The target is a HigB family toxin from a type II toxin-antitoxin system of Alphaproteobacteria. Its binding site is made mostly of loops, with neighbouring helices and a strand contributing. The binder is an antibody Fv.

Target sequence: MRVIARNVLLTYARVHAETAIPLERWYRLVRAANWTSMDDIRRAAPKSKVLNRDRIRFEVAGGDYRLIAAFDFRRQIAFVKFIGTHAEYDAIDALTVARF

Starting design: VH: QVQLTESGPGLVAPSQSLSITCTVSGFSLTSSSVHWVRQPPGKGLEWLVVIYGNGSTAYNSALKSRLSISKDNSKSQVFLKMNSLQTDDTAMYYCARGRHLGYWGQGTTLTVSS VL: DIELTQSPATLSVTPGDSVSLSCRASQSIVENLHWYQQKSHESPRLLIKYADELASGIPSRFSGSGSGTDFTLSINSVETEDFGMYFCQQNFDGSLTFGGGTKLEIK

Binder residues carry the prefix H: (heavy chain) or L: (light chain), target residues have none, and numbering is sequential along each chain. All structures and binding outcomes here are computed, not measured.

The first trial makes L:F92Y in CDR-L3, where the phenylalanine rests against Asn52. Looking at this replacement, the predicted binding verdict is favorable, and it is kept. The tyrosine also reaches Val50 and Arg53 and makes a backbone hydrogen bond with Arg53, while L:Asn32 gains one to the Leu51 backbone. Broader coverage of this loop probably outweighs the loss of the L:Asp93–Arg53 salt bridge and the H:Ser32–Ala91 hydrogen bond.

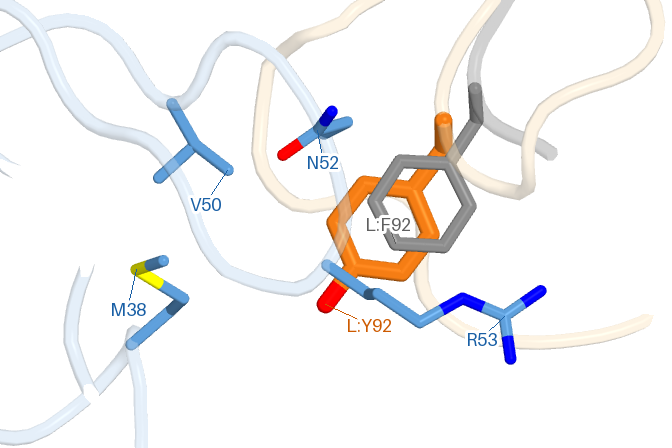
L:F92Y beside Met38, Val50, Asn52 and Arg53, with the old side chain gray, the new one orange and target residues blue. The close-ups each come from a single predicted structure, whose polar contacts are dashed; some don't hold up in repeat predictions, and the text doesn't count them.

Next is H:G53A in CDR-H2, where the glycine backbone hydrogen-bonds to Asp93. The binder bearing it is predicted to outperform the running best and takes its place. Alanine retains the bond and adds packing against Asp93, so its methyl group likely fills a small gap.

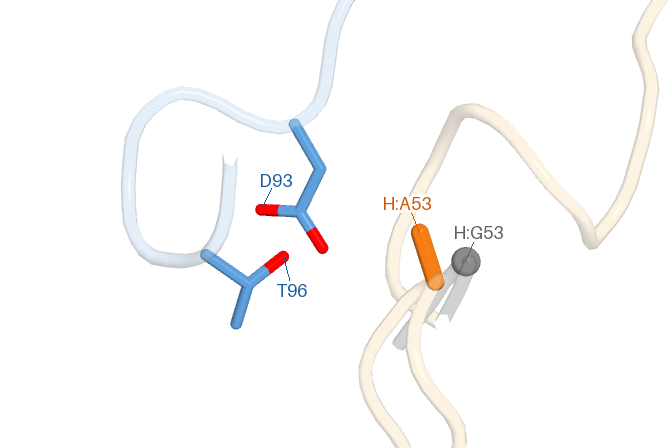
H:G53A beside Asp93 and Thr96.

H:A53N replaces that alanine, which both bonds to and packs against Asp93. Seemingly, this variant's modelled affinity is lower than that of the running best, so alanine stays. Asparagine still touches Asp93 and hydrogen-bonds to Thr96, but the backbone bond disappears. The larger side chain may prevent a close approach.

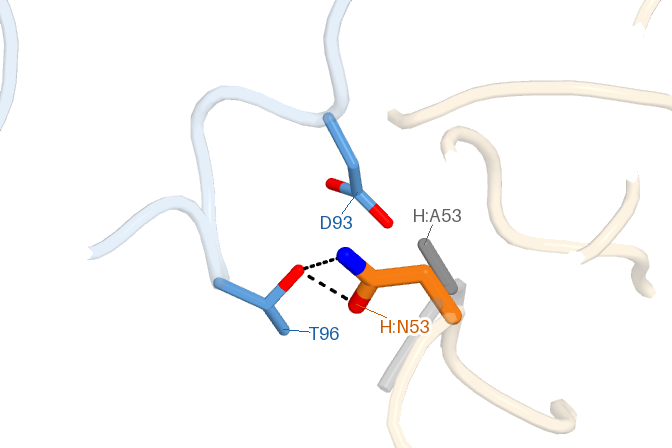
H:A53N beside Asp93 and Thr96.

H:S31N alters a CDR-H1 serine whose backbone hydrogen-bonds to the backbone of Asp93. Predicted affinity after this replacement is about unchanged, and serine is retained. Asparagine makes the same bond, as expected of a contact that needs no side chain.

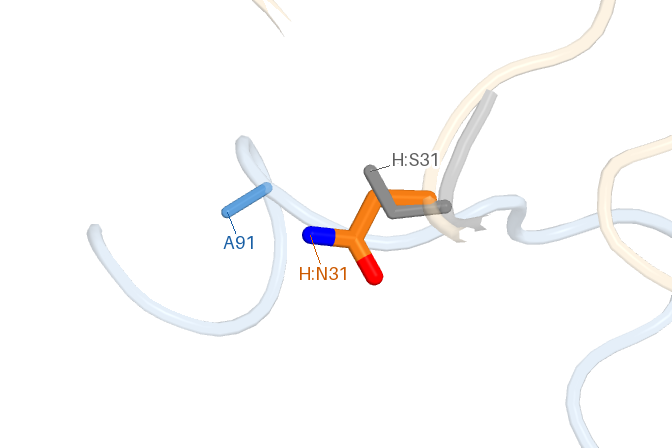
H:S31N beside Ala91.

In CDR-L1, L:E31N removes a glutamate that packs against Arg42 and forms a salt bridge with it. On evaluation, this binder is predicted to bind more strongly than the running best, and the replacement carries forward. Asparagine stays against Arg42 and hydrogen-bonds to the backbone of Ser48 and Val50. Gripping the loop's main chain is apparently worth more than the charge pair.

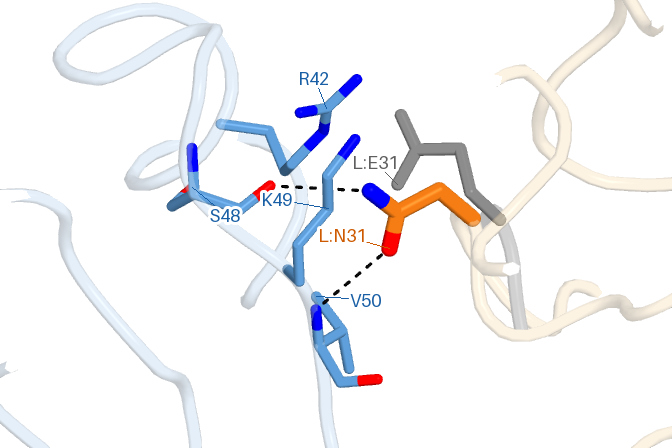
L:E31N beside Arg42, Ser48, Lys49 and Val50.

L:V30Y enlarges the neighbouring valine, which touches Met38, Arg42 and Val50. Put simply, it is predicted to make the binder stick much less tightly, so valine stays. Tyrosine contacts Asp39 instead of Arg42, and L:Tyr92 loses its backbone bond with Arg53. The bulky ring may shift how the light chain sits.

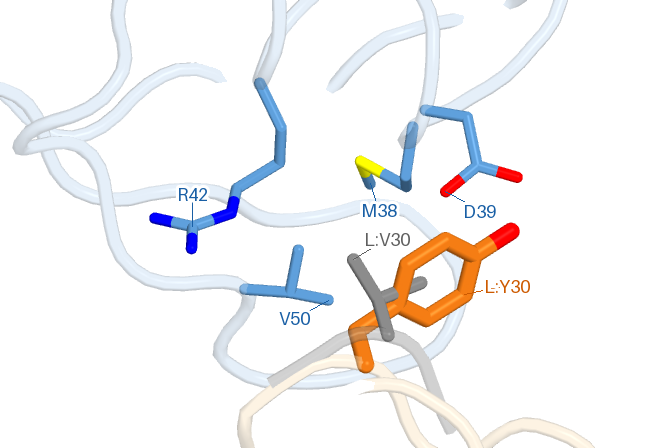
L:V30Y beside Met38, Asp39, Arg42 and Val50.

The next trial combines H:R99H with L:V30Y. The CDR-H3 arginine hydrogen-bonds to Tyr89 and lies against Tyr89, Ala94 and Leu95, while the valine touches Met38, Arg42 and Val50. For this pair, the predicted verdict is favorable, and both replacements are kept. Histidine touches only Leu95, and the tyrosine again meets Met38, Asp39 and Val50 while the L:Tyr92 backbone bond is lost. L:Asn31 and L:Tyr50 gain contacts with Lys49, and L:Glu53 switches its salt bridge from Lys49 to Arg57.

Since the tyrosine alone fares badly, its effect may depend on a shorter residue at H:99 letting the binder settle differently. H:R99H is not tested alone, so the gain belongs to the pair.

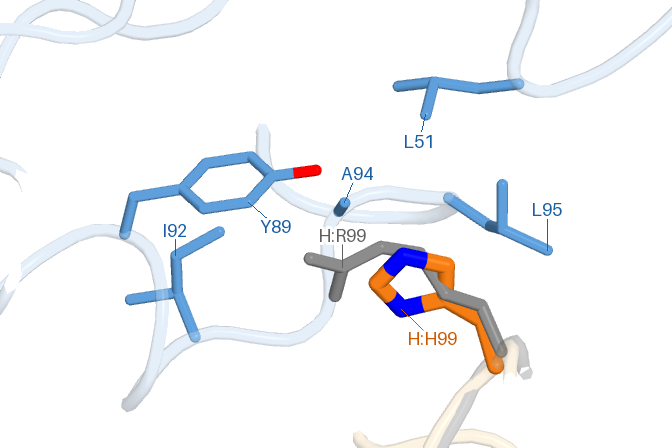
H:R99H beside Leu51, Tyr89, Ile92, Ala94 and Leu95.

L:N31Q lengthens the asparagine that touches Arg42 and Lys49 and bonds to the Ser48 and Val50 backbone. The binder bearing it is predicted to underperform the running best and is set aside. Glutamine keeps only the Lys49 contact, and several heavy-chain contacts rearrange. The extra methylene probably carries the amide past its backbone partners.

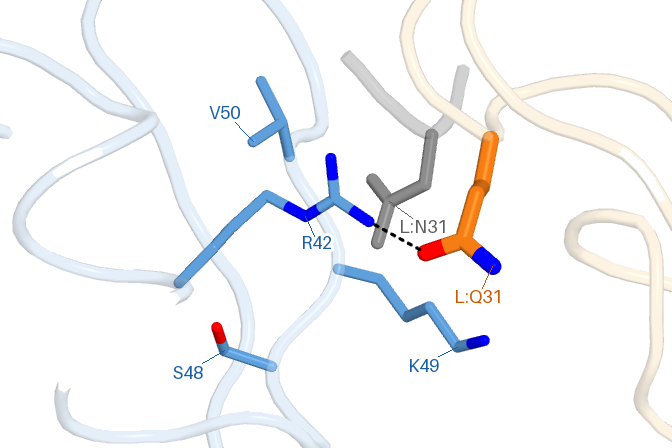
L:N31Q beside Arg42, Ser48, Lys49 and Val50.

L:Y30N replaces the ring lying against Met38, Asp39 and Val50. This variant's computed affinity appears lower than that of the running best, so tyrosine stays. Asparagine hydrogen-bonds to Asp39 and Arg42, keeps touching Val50 and restores the L:Tyr92 backbone bond, but leaves Met38. With H:His99 present, covering the methionine seems more valuable than these polar contacts.

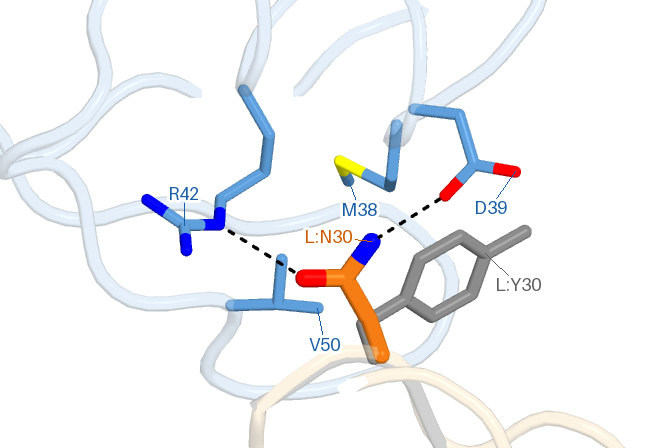
L:Y30N beside Met38, Asp39, Arg42 and Val50.

H:S31N returns on the current design, where the serine still pairs with Asp93 through its backbone. Modelled affinity after the replacement is again about unchanged, and it is not adopted. The backbone bond persists, and a new hydrogen bond from L:Ser67 to Arg42 brings no evident benefit.

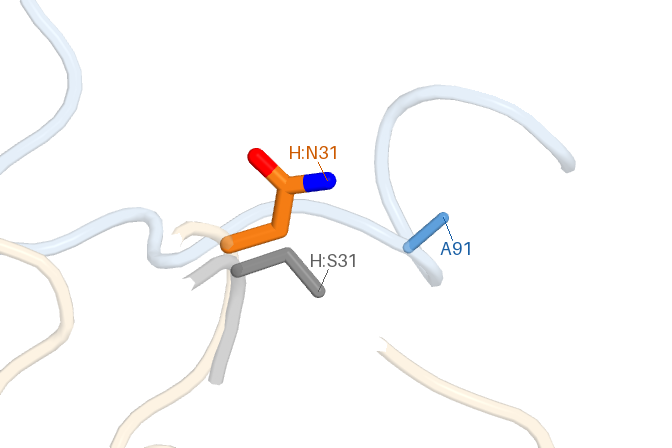
H:S31N in the updated design, beside Ala91.

H:S31P and L:Y50M come together. The serine makes the Asp93 backbone bond, while the CDR-L2 tyrosine packs against Lys49 and Leu51 and bonds to Lys49 through its backbone. Once evaluated, this binder is predicted to bind far more weakly than the running best, and neither replacement is kept. Both backbone bonds survive, but methionine misses Leu51, and CDR-H2 loses packing against Leu95 and Thr96. Losing the ring is a plausible cause, though proline may contribute.

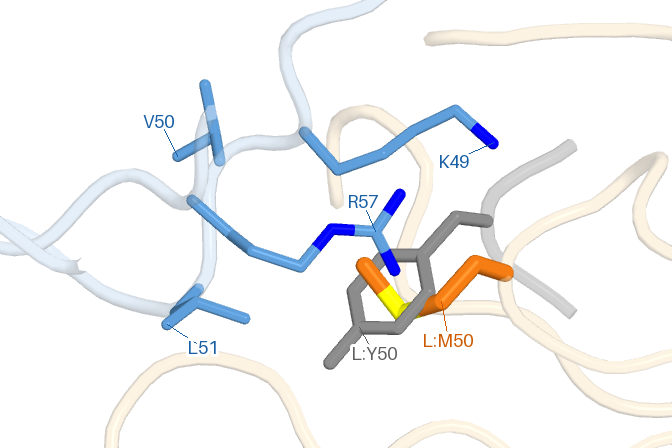
L:Y50M beside Lys49, Val50, Leu51 and Arg57.

L:Y50I changes only that tyrosine, with its hold on Lys49 and Leu51. In short, the binder is predicted to stick much less tightly, and tyrosine stays. Isoleucine touches Lys49 but loses both the backbone bond and Leu51, and CDR-H2 contacts again fall away. A branched aliphatic side chain apparently cannot span the surface the ring covers.

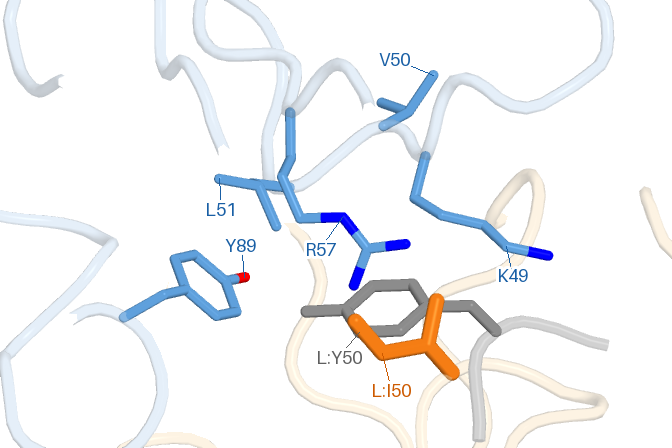
L:Y50I beside Lys49, Val50, Leu51, Arg57 and Tyr89.

L:N31G removes the side chain that touches Arg42 and Lys49 and bonds to Ser48 and Val50. Looking at this replacement, the predicted verdict is strongly unfavorable, and it is dropped. Glycine makes no lasting contact, and the heavy chain rearranges around Asp93. The asparagine likely helps position the whole binder.

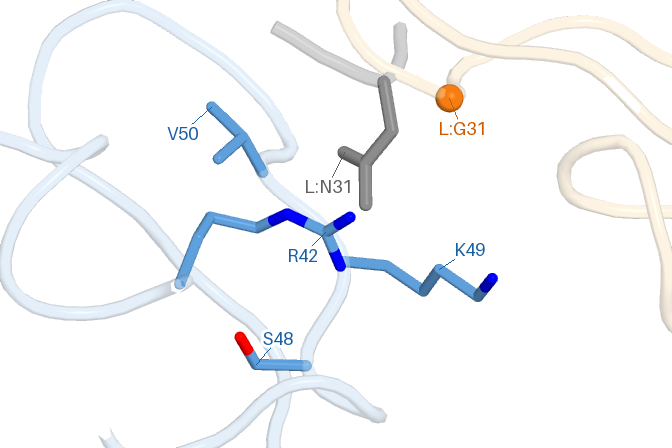
L:N31G beside Arg42, Ser48, Lys49 and Val50.

H:H99V replaces the histidine resting on Leu95. The binder bearing it is predicted to perform much like the running best, which keeps histidine. Valine touches Leu95 too, suggesting that modest packing is enough here and the imidazole is dispensable.

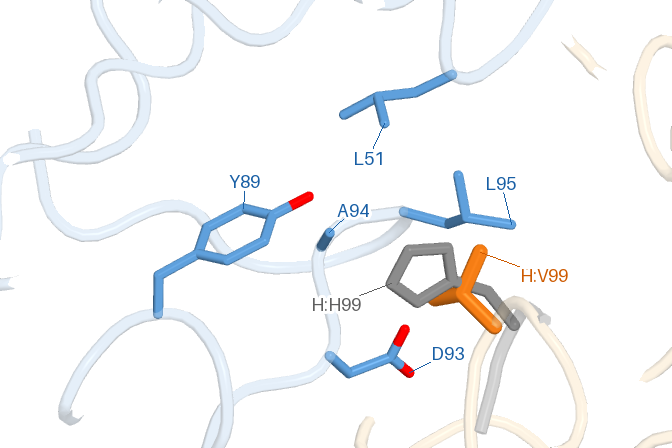
H:H99V beside Leu51, Tyr89, Asp93, Ala94 and Leu95.

L:Y50D puts a negative charge in place of the ring against Lys49 and Leu51. Seemingly, its modelled affinity is far lower than that of the running best, so it is not retained. Aspartate keeps the Lys49 contacts and forms a salt bridge with Arg57, but loses Leu51, while heavy-chain contacts shift. The charge pair apparently cannot make up for the lost aromatic packing.

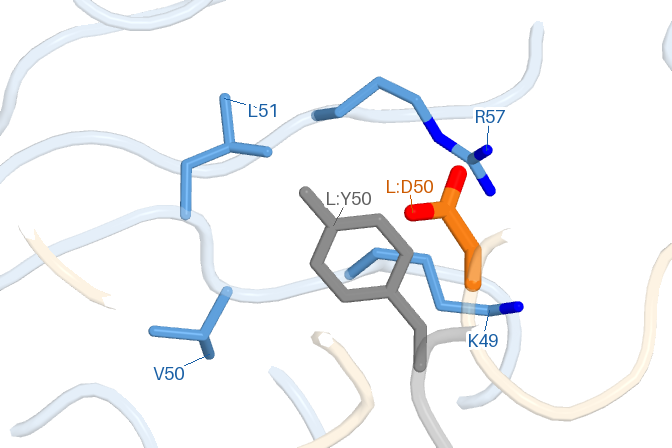
L:Y50D beside Lys49, Val50, Leu51 and Arg57.

Another trial pairs H:S31R, at the serine bonded to Asp93, with L:Y50W, at the tyrosine covering Lys49 and Leu51. Predicted affinity after these replacements is sharply reduced, and both are discarded. The backbone bonds remain, and tryptophan touches Leu51 but no longer packs against Lys49. L:Asn31 also loses Arg42 and Ser48. The larger ring may disturb this part of the interface, although its effect cannot be separated from the arginine's.

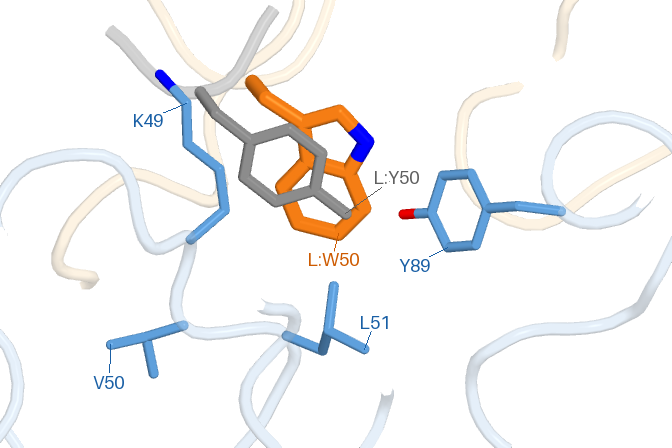
L:Y50W beside Lys49, Val50, Leu51 and Tyr89.

H:Y52S shrinks a CDR-H2 tyrosine that lies against Leu95 and Thr96. On evaluation, this binder is expected to bind about as strongly as the running best, and tyrosine stays. Serine only grazes Asp93 and Thr96, so the ring's packing seems to contribute little.

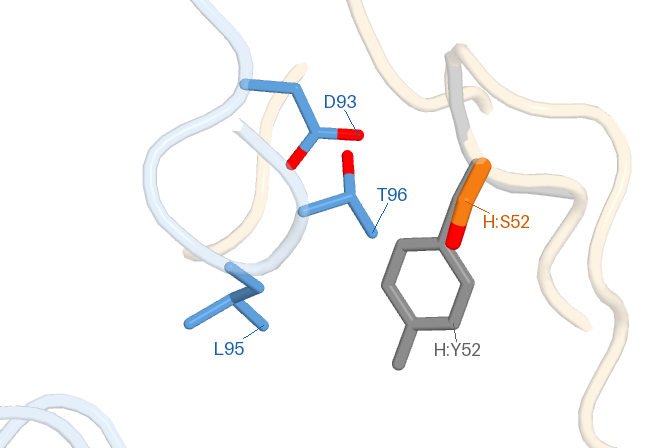
H:Y52S beside Asp93, Leu95 and Thr96.

L:N31D swaps an amide for a carboxylate at the residue touching Arg42 and Lys49 and bonded to Ser48 and Val50. Put simply, it is predicted to make the binder stick far less tightly, so asparagine stays. Aspartate forms a salt bridge with Arg42 and keeps Lys49 and the Val50 bond, but loses Ser48, and CDR-H2 contacts drop away. Unlike the amide, a carboxylate cannot donate a hydrogen bond to a backbone carbonyl, which may explain the loss.

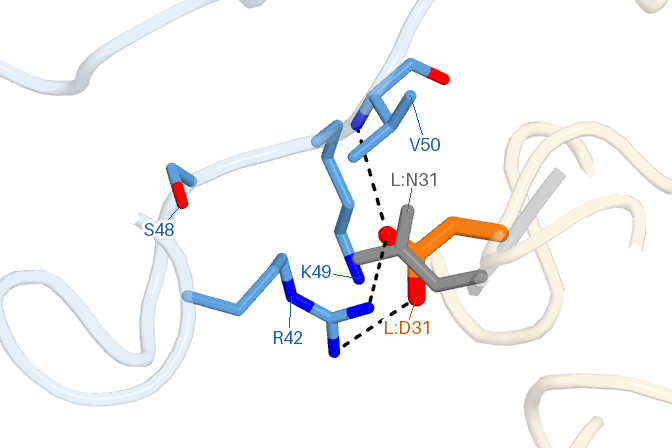
L:N31D beside Arg42, Ser48, Lys49 and Val50.

The overall best design comes from the seventh trial and carries H:G53A, H:R99H, L:V30Y, L:E31N and L:F92Y. It is predicted to bind far better than the start, with a confidently modelled interface.

Final design: VH: QVQLTESGPGLVAPSQSLSITCTVSGFSLTSSSVHWVRQPPGKGLEWLVVIYANGSTAYNSALKSRLSISKDNSKSQVFLKMNSLQTDDTAMYYCARGHHLGYWGQGTTLTVSS VL: DIELTQSPATLSVTPGDSVSLSCRASQSIYNNLHWYQQKSHESPRLLIKYADELASGIPSRFSGSGSGTDFTLSINSVETEDFGMYFCQQNYDGSLTFGGGTKLEIK

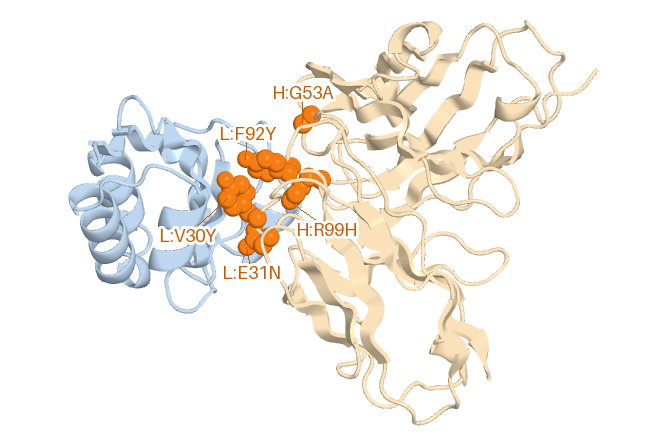
The whole final complex, with the target pale blue, the binder pale orange and side chains that differ from the start as orange spheres.

The predictions favor a light chain that grips the Ser48–Arg53 loop through backbone hydrogen bonds and aromatic packing. L:31 does best with asparagine, a short neutral amide that reaches the Ser48 and Val50 backbone. L:50 favors tyrosine spanning Lys49 and Leu51, and L:92 favors tyrosine along Val50, Asn52 and Arg53. L:Asn32 adds backbone bonds, while L:Asp52 and L:Glu53 pair with Lys49 and Arg57. Tyrosine at L:30 covers Met38, but is favored only alongside the H:R99H replacement.

On the heavy chain, the predictions favor a small alanine at H:53 against Asp93. Other positions are more forgiving, with serine or asparagine at H:31, tyrosine or serine at H:52, and histidine or valine at H:99 faring alike. They argue against a longer, missing or acidic side chain at L:31, a non-aromatic one at L:50, asparagine at H:53, and tyrosine at L:30 while H:99 is arginine. Although this surface is rich in basic residues, a salt bridge made at the expense of backbone bonds or ring packing is predicted to be a poor trade.